Client: The target is a VapC family toxin from a Cytophagales type II toxin-antitoxin system, possibly just one domain of it.

Target sequence: MGTAYLLDTNAISKGLRGLFSEDGLAFFRSVVDTEANFSVITRIELLGFNPEDSKTEQTFQLFISEGYEYELTEEIVQATINLRKTVKIKLPDAIIAATALVHKMTLVSDNDTDFLRVPKLKYVNPARL

Starting minibinder: MEEEEIRRLFEDEEFTEESVIELYREYKRRGVSERLMSYFRRLSFRFFLRRGELDLLVDAINE

A model of the two together, with the target as the first chain:
């Protein structure tokens, strides 16, 4: 089975806005060409952000509408609770990490500071490619 | 145009951004089934996304 990826908010925002290096963008585009997976938390964060222009906002909306959204299930809630007992991590990031762990996905993010501290989390940062 | 025919068009290396937009406009004008439009939109989304041109699809939708 191939690797499945979960995209966090910044990875989607930077990827859609072309704010990675050539290698990072190629990776981002290969991931989303296969399947654009994200948490409901990412929908909230991405669409709750007020970008400077409406075209960027509409691009975000289109991406969210066509991607695959993972809901906050009881299993993810319990994993989030357990994670926050052992790692100092903000609630939105904890939910995203727990979603990746529960569904055995590799997290795509640029937040090394928080996510490298999460045990057993598979993680790729397009900015380091 | 049936789903298989659409899929073959998107697999054609000569299928262009202009071709996708023209077909989108045709489907909108004809009022094709929601099933066919949904399938076409999914292929169109991936087509423009992999090219880094999702903004062009947004423009066409807003016409």
């Amino acid at each position: 089975m191939g690797t499945a990826y979960l995209l966090d908010t910044n990875a989607i925002s930077k990827g859609l806005r072309g704010l990675f290096s050539e290698d990072g963008l190629a990776f981002f585009r290969s991931v989303v060409d296969t399947e654009a997976n994200f948490s409901v938390i990412t929908r909230i964060e991405l669409l709750g952000f007020n970008p400077e222009d409406s075209k960027t906002e509409q691009t975000f909306q289109l991406f969210i509408s066509e991607g695959y959204e993972y809901e906050l299930t009881e299993e993810i809630v319990q994993a989030t609770i357990n994670l926050r007992k052992t790692v100092k991590i903000k609630l939105p990031d904890a939910i995203i990490a727990a979603t990746a762990l529960v569904h055995k996905m590799t997290l795509v993010s640029d937040n090394d500071t928080d996510f490298l501290r999460v045990p057993k989390l598979k993680y790729v940062n397009p900015a380091r490619l | 145009m049936e789903e298989e025919e659409i899929r073959r068009l998107f697999e054609d290396e000569e299928f262009t951004e202009e071709s996708v937009i023209e077909l989108y406009r045709e489907y909108k004008r004809r009022g094709v089934s929601e099933r066919l439009m949904s399938y076409f939109r999914r292929l169109s989304f991936r087509f423009f996304l992999r090219r880094g041109e999702l903004d062009l699809l947004v423009d066409a939708i807003n016409e």

How does this design sit?

Consultant: All structures and binding outcomes here come from computation, not measurement. The binder lays its third and fourth helices against a largely helical patch of the target. From helix 3, Phe45 rests on target Leu62, Phe63 and Glu66, and Leu49 on target Val32 and Phe63. Binder Arg41 and Arg50 form salt bridges with target Glu66 and Asp33 respectively, while Arg46 hydrogen-bonds to the backbone of target Thr34.

From helix 4, Leu54, Leu57 and Ile61 gather around target Leu62, with Leu54 also reaching target Thr59. Binder Val58 and Asn62 meet target Gln58, and binder Asp55 and Asp59 pair with target Lys55.

Client: Every swap I name is in the binder. What happens with Arg50→Lys and Leu57→Met?

Consultant: The predicted effect is neutral, so the starting design stays. Lys50 keeps the salt bridge to target Asp33, though with less packing than arginine, and Met57 lies against target Leu62 as leucine does. Preserving charge at one site and hydrophobicity at the other seems sufficient.

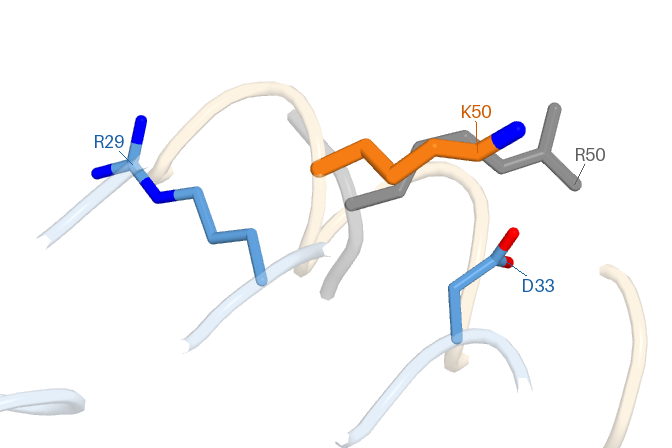
Arg50→Lys beside target Arg29 and Asp33, with the old side chain gray, the new one orange and target residues blue. Here and below, any dashes link polar atoms that lie close in one sampled model; the description keeps to bonds found in a majority of the models.

Client: What about Arg41→Gln, Asp55→Ile and Asp59→Pro?

Consultant: This mutant is inferior by the score, and its placement on the target is uncertain. The swaps remove the charges that pair with target Glu66 and Lys55. Proline also lacks a backbone amide hydrogen and could disrupt the middle of helix 4, but the causes can't be separated.

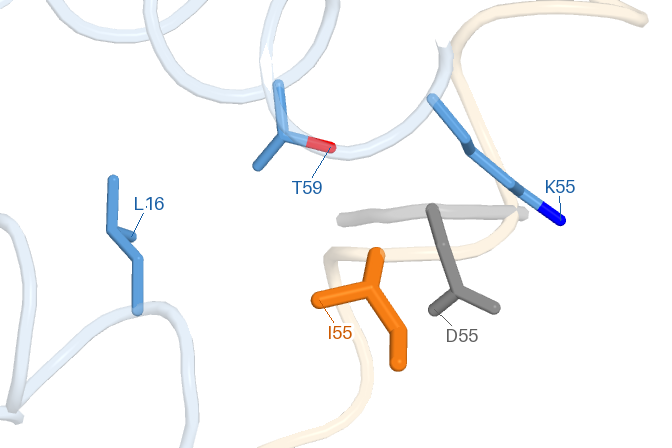
Asp55→Ile near target Leu16, Lys55 and Thr59, with the mutant laid onto the earlier design's pose.

Client: And Arg46→Ile, Arg51→Met and Leu54→Ile?

Consultant: The predicted effect is negative, with no dependable binding arrangement. Isoleucine's side chain can't make Arg46's hydrogen bond to the target backbone, and at binder position 54 its early branching may fit target Thr59 and Leu62 less well. Binder Arg51 only grazes target Arg29, so it has little contact to lose.

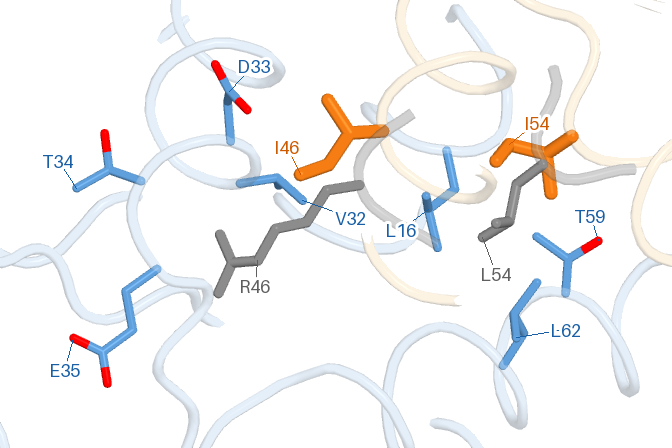
Arg46→Ile and Leu54→Ile, with target residues including Asp33, Thr34, Thr59 and Leu62.

Client: How do Leu49→Glu, Leu54→Ile and Asp59→Asn fare?

Consultant: By the score they are inferior to the start, and the docking is doubtful. Glutamate puts a charge where Leu49 meets the hydrophobic Val32 and Phe63 of the target, which is plausibly costly. The mutant also repeats the Ile54 swap and gives up Asp59's salt bridge, so blame remains open.

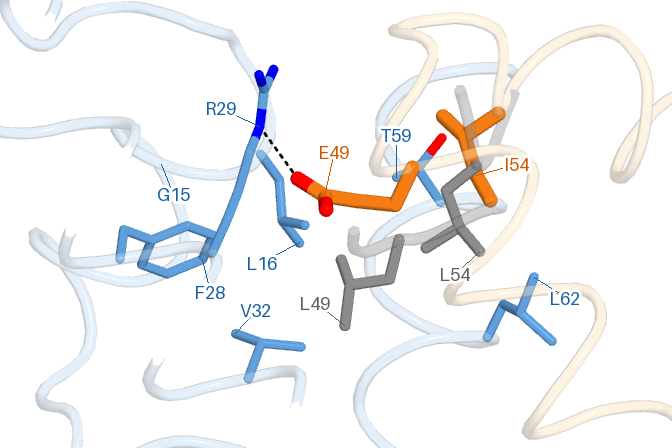
Leu49→Glu and Leu54→Ile, with target residues including Arg29, Val32, Thr59 and Leu62.

Client: What do Leu49→Ile and Asp55→Pro do?

Consultant: Their predicted effect is positive, making this the best design so far. Binder Ile49 keeps target Val32 but no longer reaches Phe63. Binder Pro55 still leans on target Lys55, without the salt bridge. These contacts don't explain a gain. Proline often suits the first turn of a helix and may steady helix 4, though neither swap is isolated.

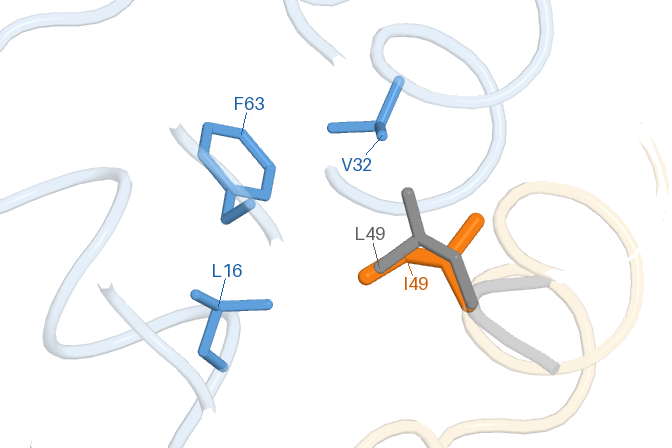
Leu49→Ile beside target Leu16, Val32 and Phe63.

Client: With those carried forward, what about Gly52→Pro and Leu54→Ala?

Consultant: That mutant is far inferior by the score and has no reliable pose. Alanine removes most of the side chain covering target Thr59 and Leu62. Binder Gly52, which just brushes target Arg29, sits in the loop between the contacting helices, where proline could forbid a backbone shape that glycine allows.

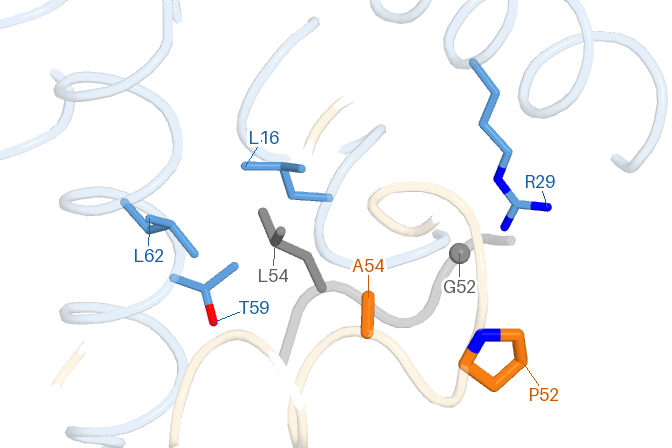
Leu54→Ala and Gly52→Pro near target Leu16, Arg29, Thr59 and Leu62, with the mutant laid onto the earlier design's pose.

Client: Suppose we take Arg41→Leu and Pro55→Asp.

Consultant: The predicted effect is negative, and the placement becomes unclear. Binder Arg41 has only a glancing contact with target Glu66 in the best design so far. Restoring aspartate might offer target Lys55 a salt bridge again, but no benefit shows. That fits a useful role for Pro55, although Leu41 could be responsible.

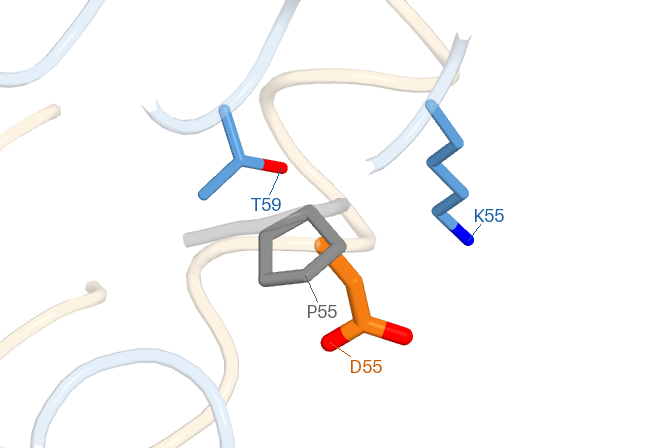
Pro55→Asp beside target Lys55 and Thr59.

Client: How about Phe45→Asn, Arg50→Leu and Asp59→Glu?

Consultant: Here the predicted effect is strongly negative, with no trustworthy pose. Binder Phe45 now spans target Val32, Phe63 and Glu66, a surface that small, polar asparagine would cover poorly. Leu50 can't form a salt bridge with target Asp33. Glu59 at least keeps its charge, so I suspect the helix 3 swaps more.

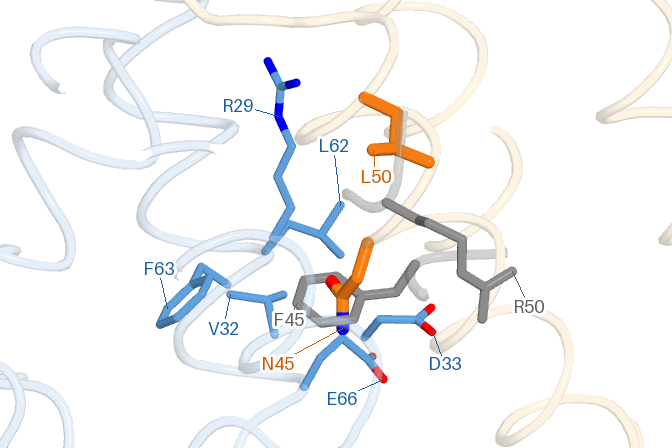
Phe45→Asn and Arg50→Leu, with target residues including Val32, Asp33, Phe63 and Glu66.

Client: And Phe45→Trp, Gly52→Asp and Leu54→Tyr?

Consultant: The score puts this mutant far below the best design so far, and its pose is unresolved. Tryptophan and tyrosine add bulk where Phe45 and Leu54 already lie against the target, so crowding is plausible. Losing the flexible loop glycine could also contribute.

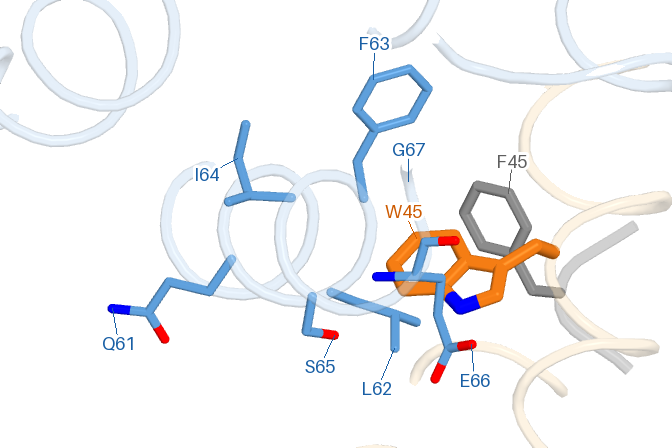
Phe45→Trp near target residues including Leu62, Phe63 and Glu66, with the mutant laid onto the earlier design's pose.

Client: What does Met37→Leu do alone?

Consultant: It is level by the score and isn't kept. This helix 3 position makes no lasting contact with the target as either methionine or leucine, which probably explains the indifference.

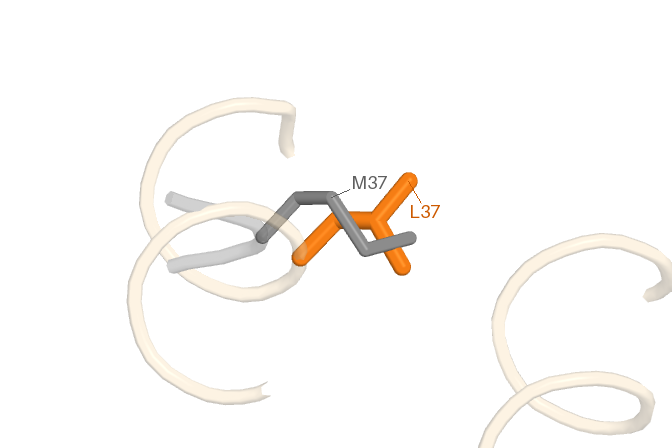
Met37→Leu, with no target residue close enough to be drawn.

Client: And Val58→Gln alone?

Consultant: The predicted effect is negative, and this time a single swap accounts for it. In the best design so far, binder Val58 nestles against target Gln58, Thr59 and Leu62. With glutamine the pose turns uncertain, suggesting that a longer, polar side chain doesn't fit this spot on helix 4.

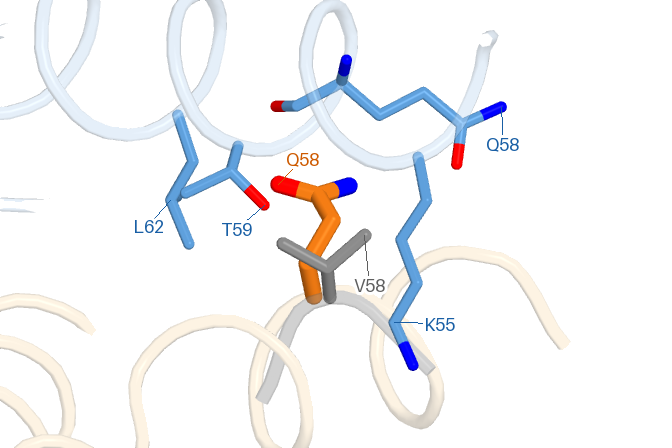
Val58→Gln beside target Lys55, Gln58, Thr59 and Leu62.

Client: What about Ile49→Met, Gly52→Glu and Val58→Leu?

Consultant: They are inferior by a wide margin in the score, with no convincing placement. Leucine, like glutamine, lengthens binder position 58, so size may matter there even without polarity. But methionine also changes the shape offered to target Val32, and the loop again loses its glycine.

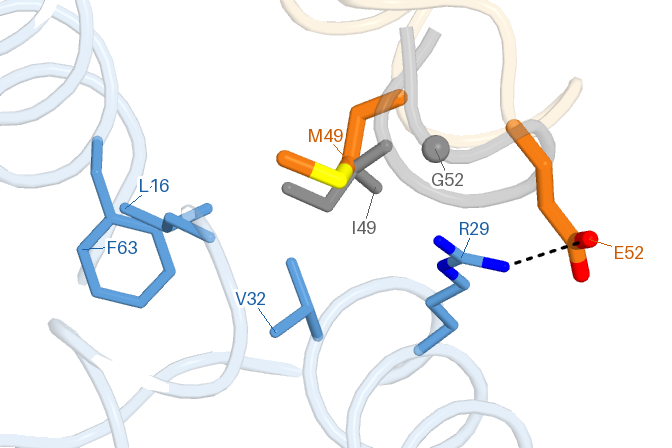
Ile49→Met and Gly52→Glu near target Leu16, Arg29, Val32 and Phe63.

Client: How does Arg41→Lys compare?

Consultant: The score is essentially unchanged, so arginine stays. Its faint contact with target Glu66 disappears with lysine, which suggests that contact contributes little in this design.

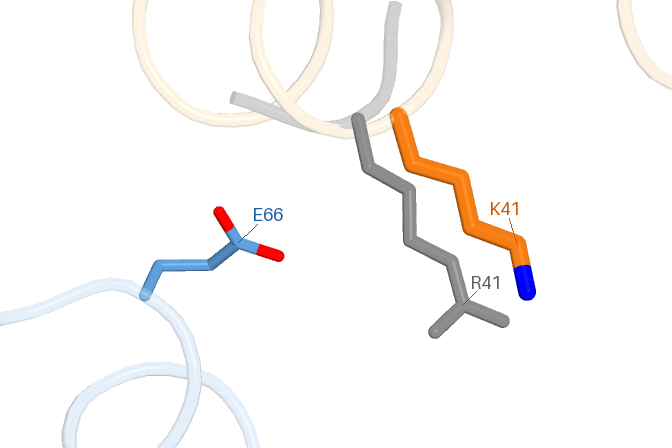
Arg41→Lys near target Glu66.

Client: What happens with Phe45→Leu and Ile61→Met?

Consultant: The pair has a negative predicted effect and leaves the pose in doubt. Both positions stay hydrophobic, but leucine lacks the flat ring that lies across target Val32 and Phe63, and methionine is floppier than the isoleucine beside target Leu62. Shape apparently matters at one or both sites.

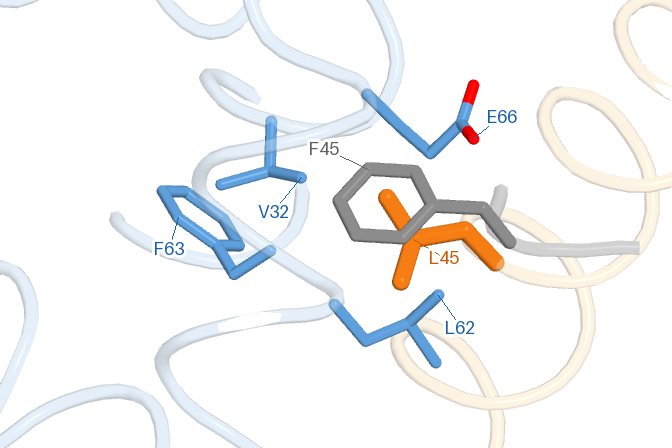
Phe45→Leu beside target Val32, Leu62, Phe63 and Glu66.

Client: And Val58→Ala?

Consultant: It is far superior by the score and becomes the best design so far. Despite its size, alanine still meets target Gln58, Thr59 and Leu62. Its neighbors gain contacts too: binder Leu54 reaches target Phe63, and Pro55 reaches target Thr59. Binder Asn62 trades its hydrogen bond to target Gln58 for packing against it.

I infer that the smaller side chain lets helix 4 settle more snugly, which fits the setbacks with glutamine and leucine. Alanine also favors helices more than valine does.

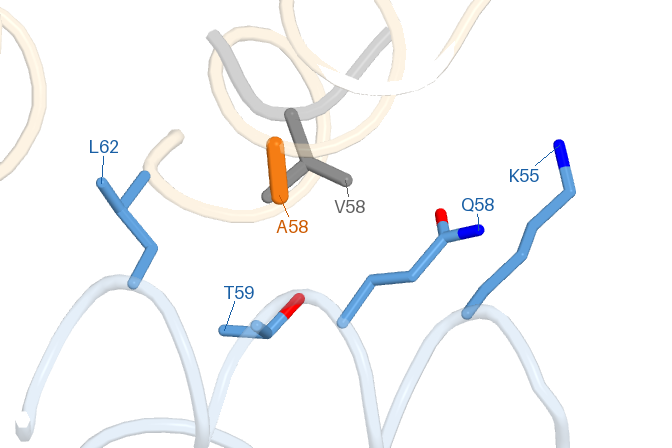
Val58→Ala beside target Lys55, Gln58, Thr59 and Leu62.

Client: Building on that, what about Glu34→Lys, Leu57→Phe and Asp59→Ala?

Consultant: The predicted effect is positive, and all three carry forward into the best design so far. Binder Phe57 takes over the contact with target Leu62, perhaps covering it better with its ring. Binder Ala59 gives up the salt bridge to target Lys55 and only skims target Gln58, so that bridge is evidently dispensable here. Binder position 34, in helix 3, has no steady target contact before or after. No single swap can take the credit.

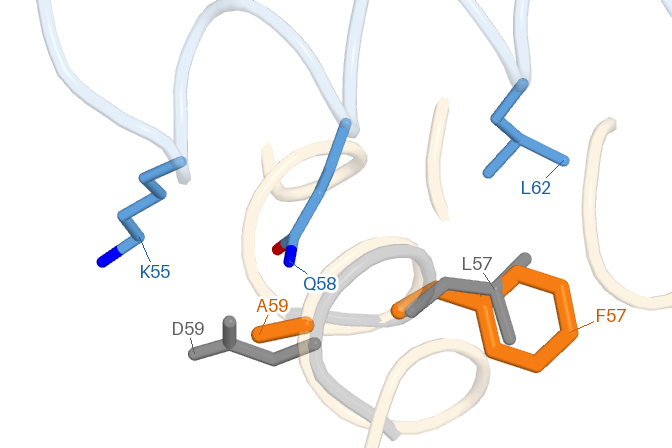
Asp59→Ala and Leu57→Phe beside target Lys55, Gln58 and Leu62.

Client: What does Ser19→Gln do?

Consultant: Its predicted effect is negligible, and serine stays. The position is in the binder's second helix, and neither side chain engages the target consistently.

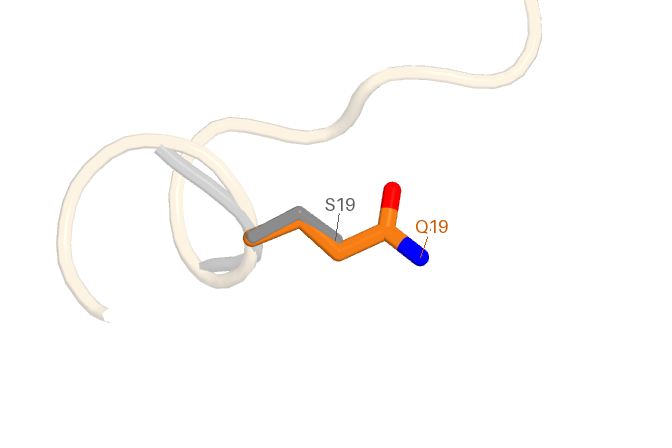
Ser19→Gln, with no target residue near enough to be shown.

Client: How does Arg41→Lys fare in this newer design?

Consultant: It ties by the score and isn't adopted. Here Arg41 does form a salt bridge with target Glu66, while lysine makes only slight contact. Losing the bridge without a clear penalty suggests it is secondary.

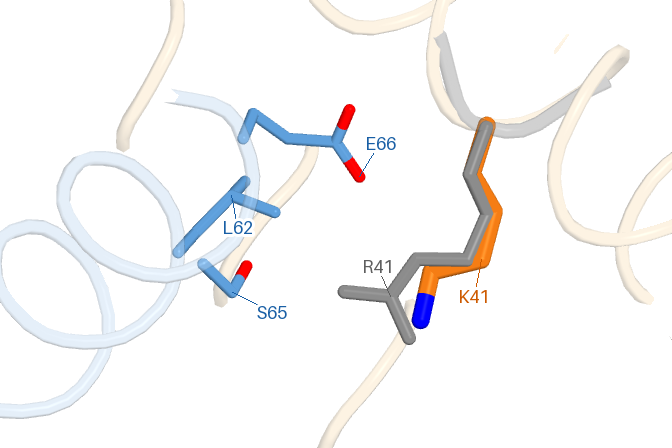
Arg41→Lys near target Leu62, Ser65 and Glu66.

Client: And Arg46→Lys, Phe57→Glu and Asn62→Tyr?

Consultant: The predicted effect is heavily negative, with no credible pose. Binder Arg46 now holds target Asp33 through both a salt bridge and a backbone hydrogen bond, which lysine may struggle to reproduce. Glu57 brings a charge to the hydrophobic target Leu62, and Tyr62 adds bulk beside target Gln58. Any of these could hurt.

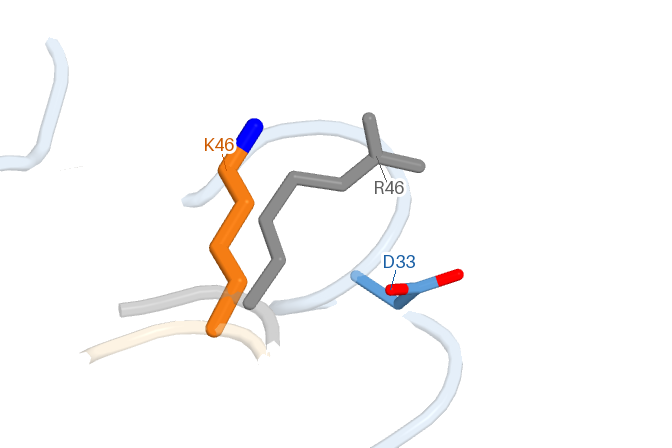
Arg46→Lys beside target Asp33.

Client: So which design is best overall?

Consultant: The one carrying Glu34→Lys, Leu49→Ile, Asp55→Pro, Leu57→Phe, Val58→Ala and Asp59→Ala. It is far superior to the start by the score, and its interface is predicted with confidence.

Final sequence: MEEEEIRRLFEDEEFTEESVIELYREYKRRGVSKRLMSYFRRLSFRFFIRRGELPLFAAAINE

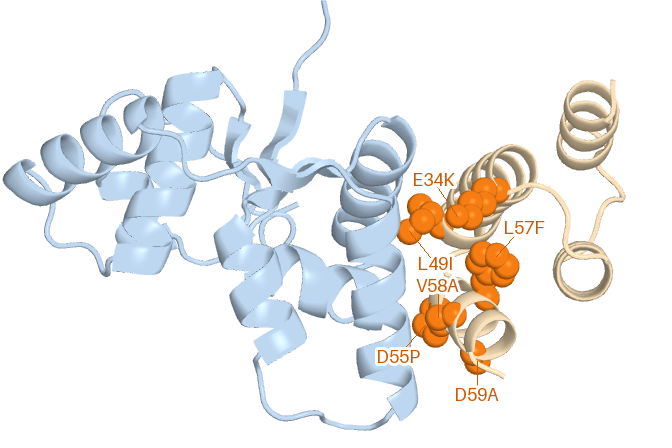
The whole final complex, with the target pale blue, the binder pale orange and the side chains that differ from the start as orange spheres.

Client: What does this target want from a binder?

Consultant: The predictions favor close hydrophobic cover over target Val32, Leu62 and Phe63. Binder Phe45 and Ile49 supply it from helix 3, and Leu54, Phe57 and Ile61 from helix 4. The clearest preference is for a small side chain, alanine, at binder position 58, facing target Gln58, Thr59 and Leu62. Proline suits binder position 55, near the start of helix 4.

At the edge, they favor positive charges facing target Asp33: arginine at binder position 46, and arginine or lysine at 50. The salt bridges to target Lys55 and Glu66 appear less important.

They disfavor longer side chains at binder position 58, charges at 49 or 57, and replacing Phe45, Leu54 or the loop's Gly52. Apart from position 58, those warnings come from combined swaps, so they are less certain.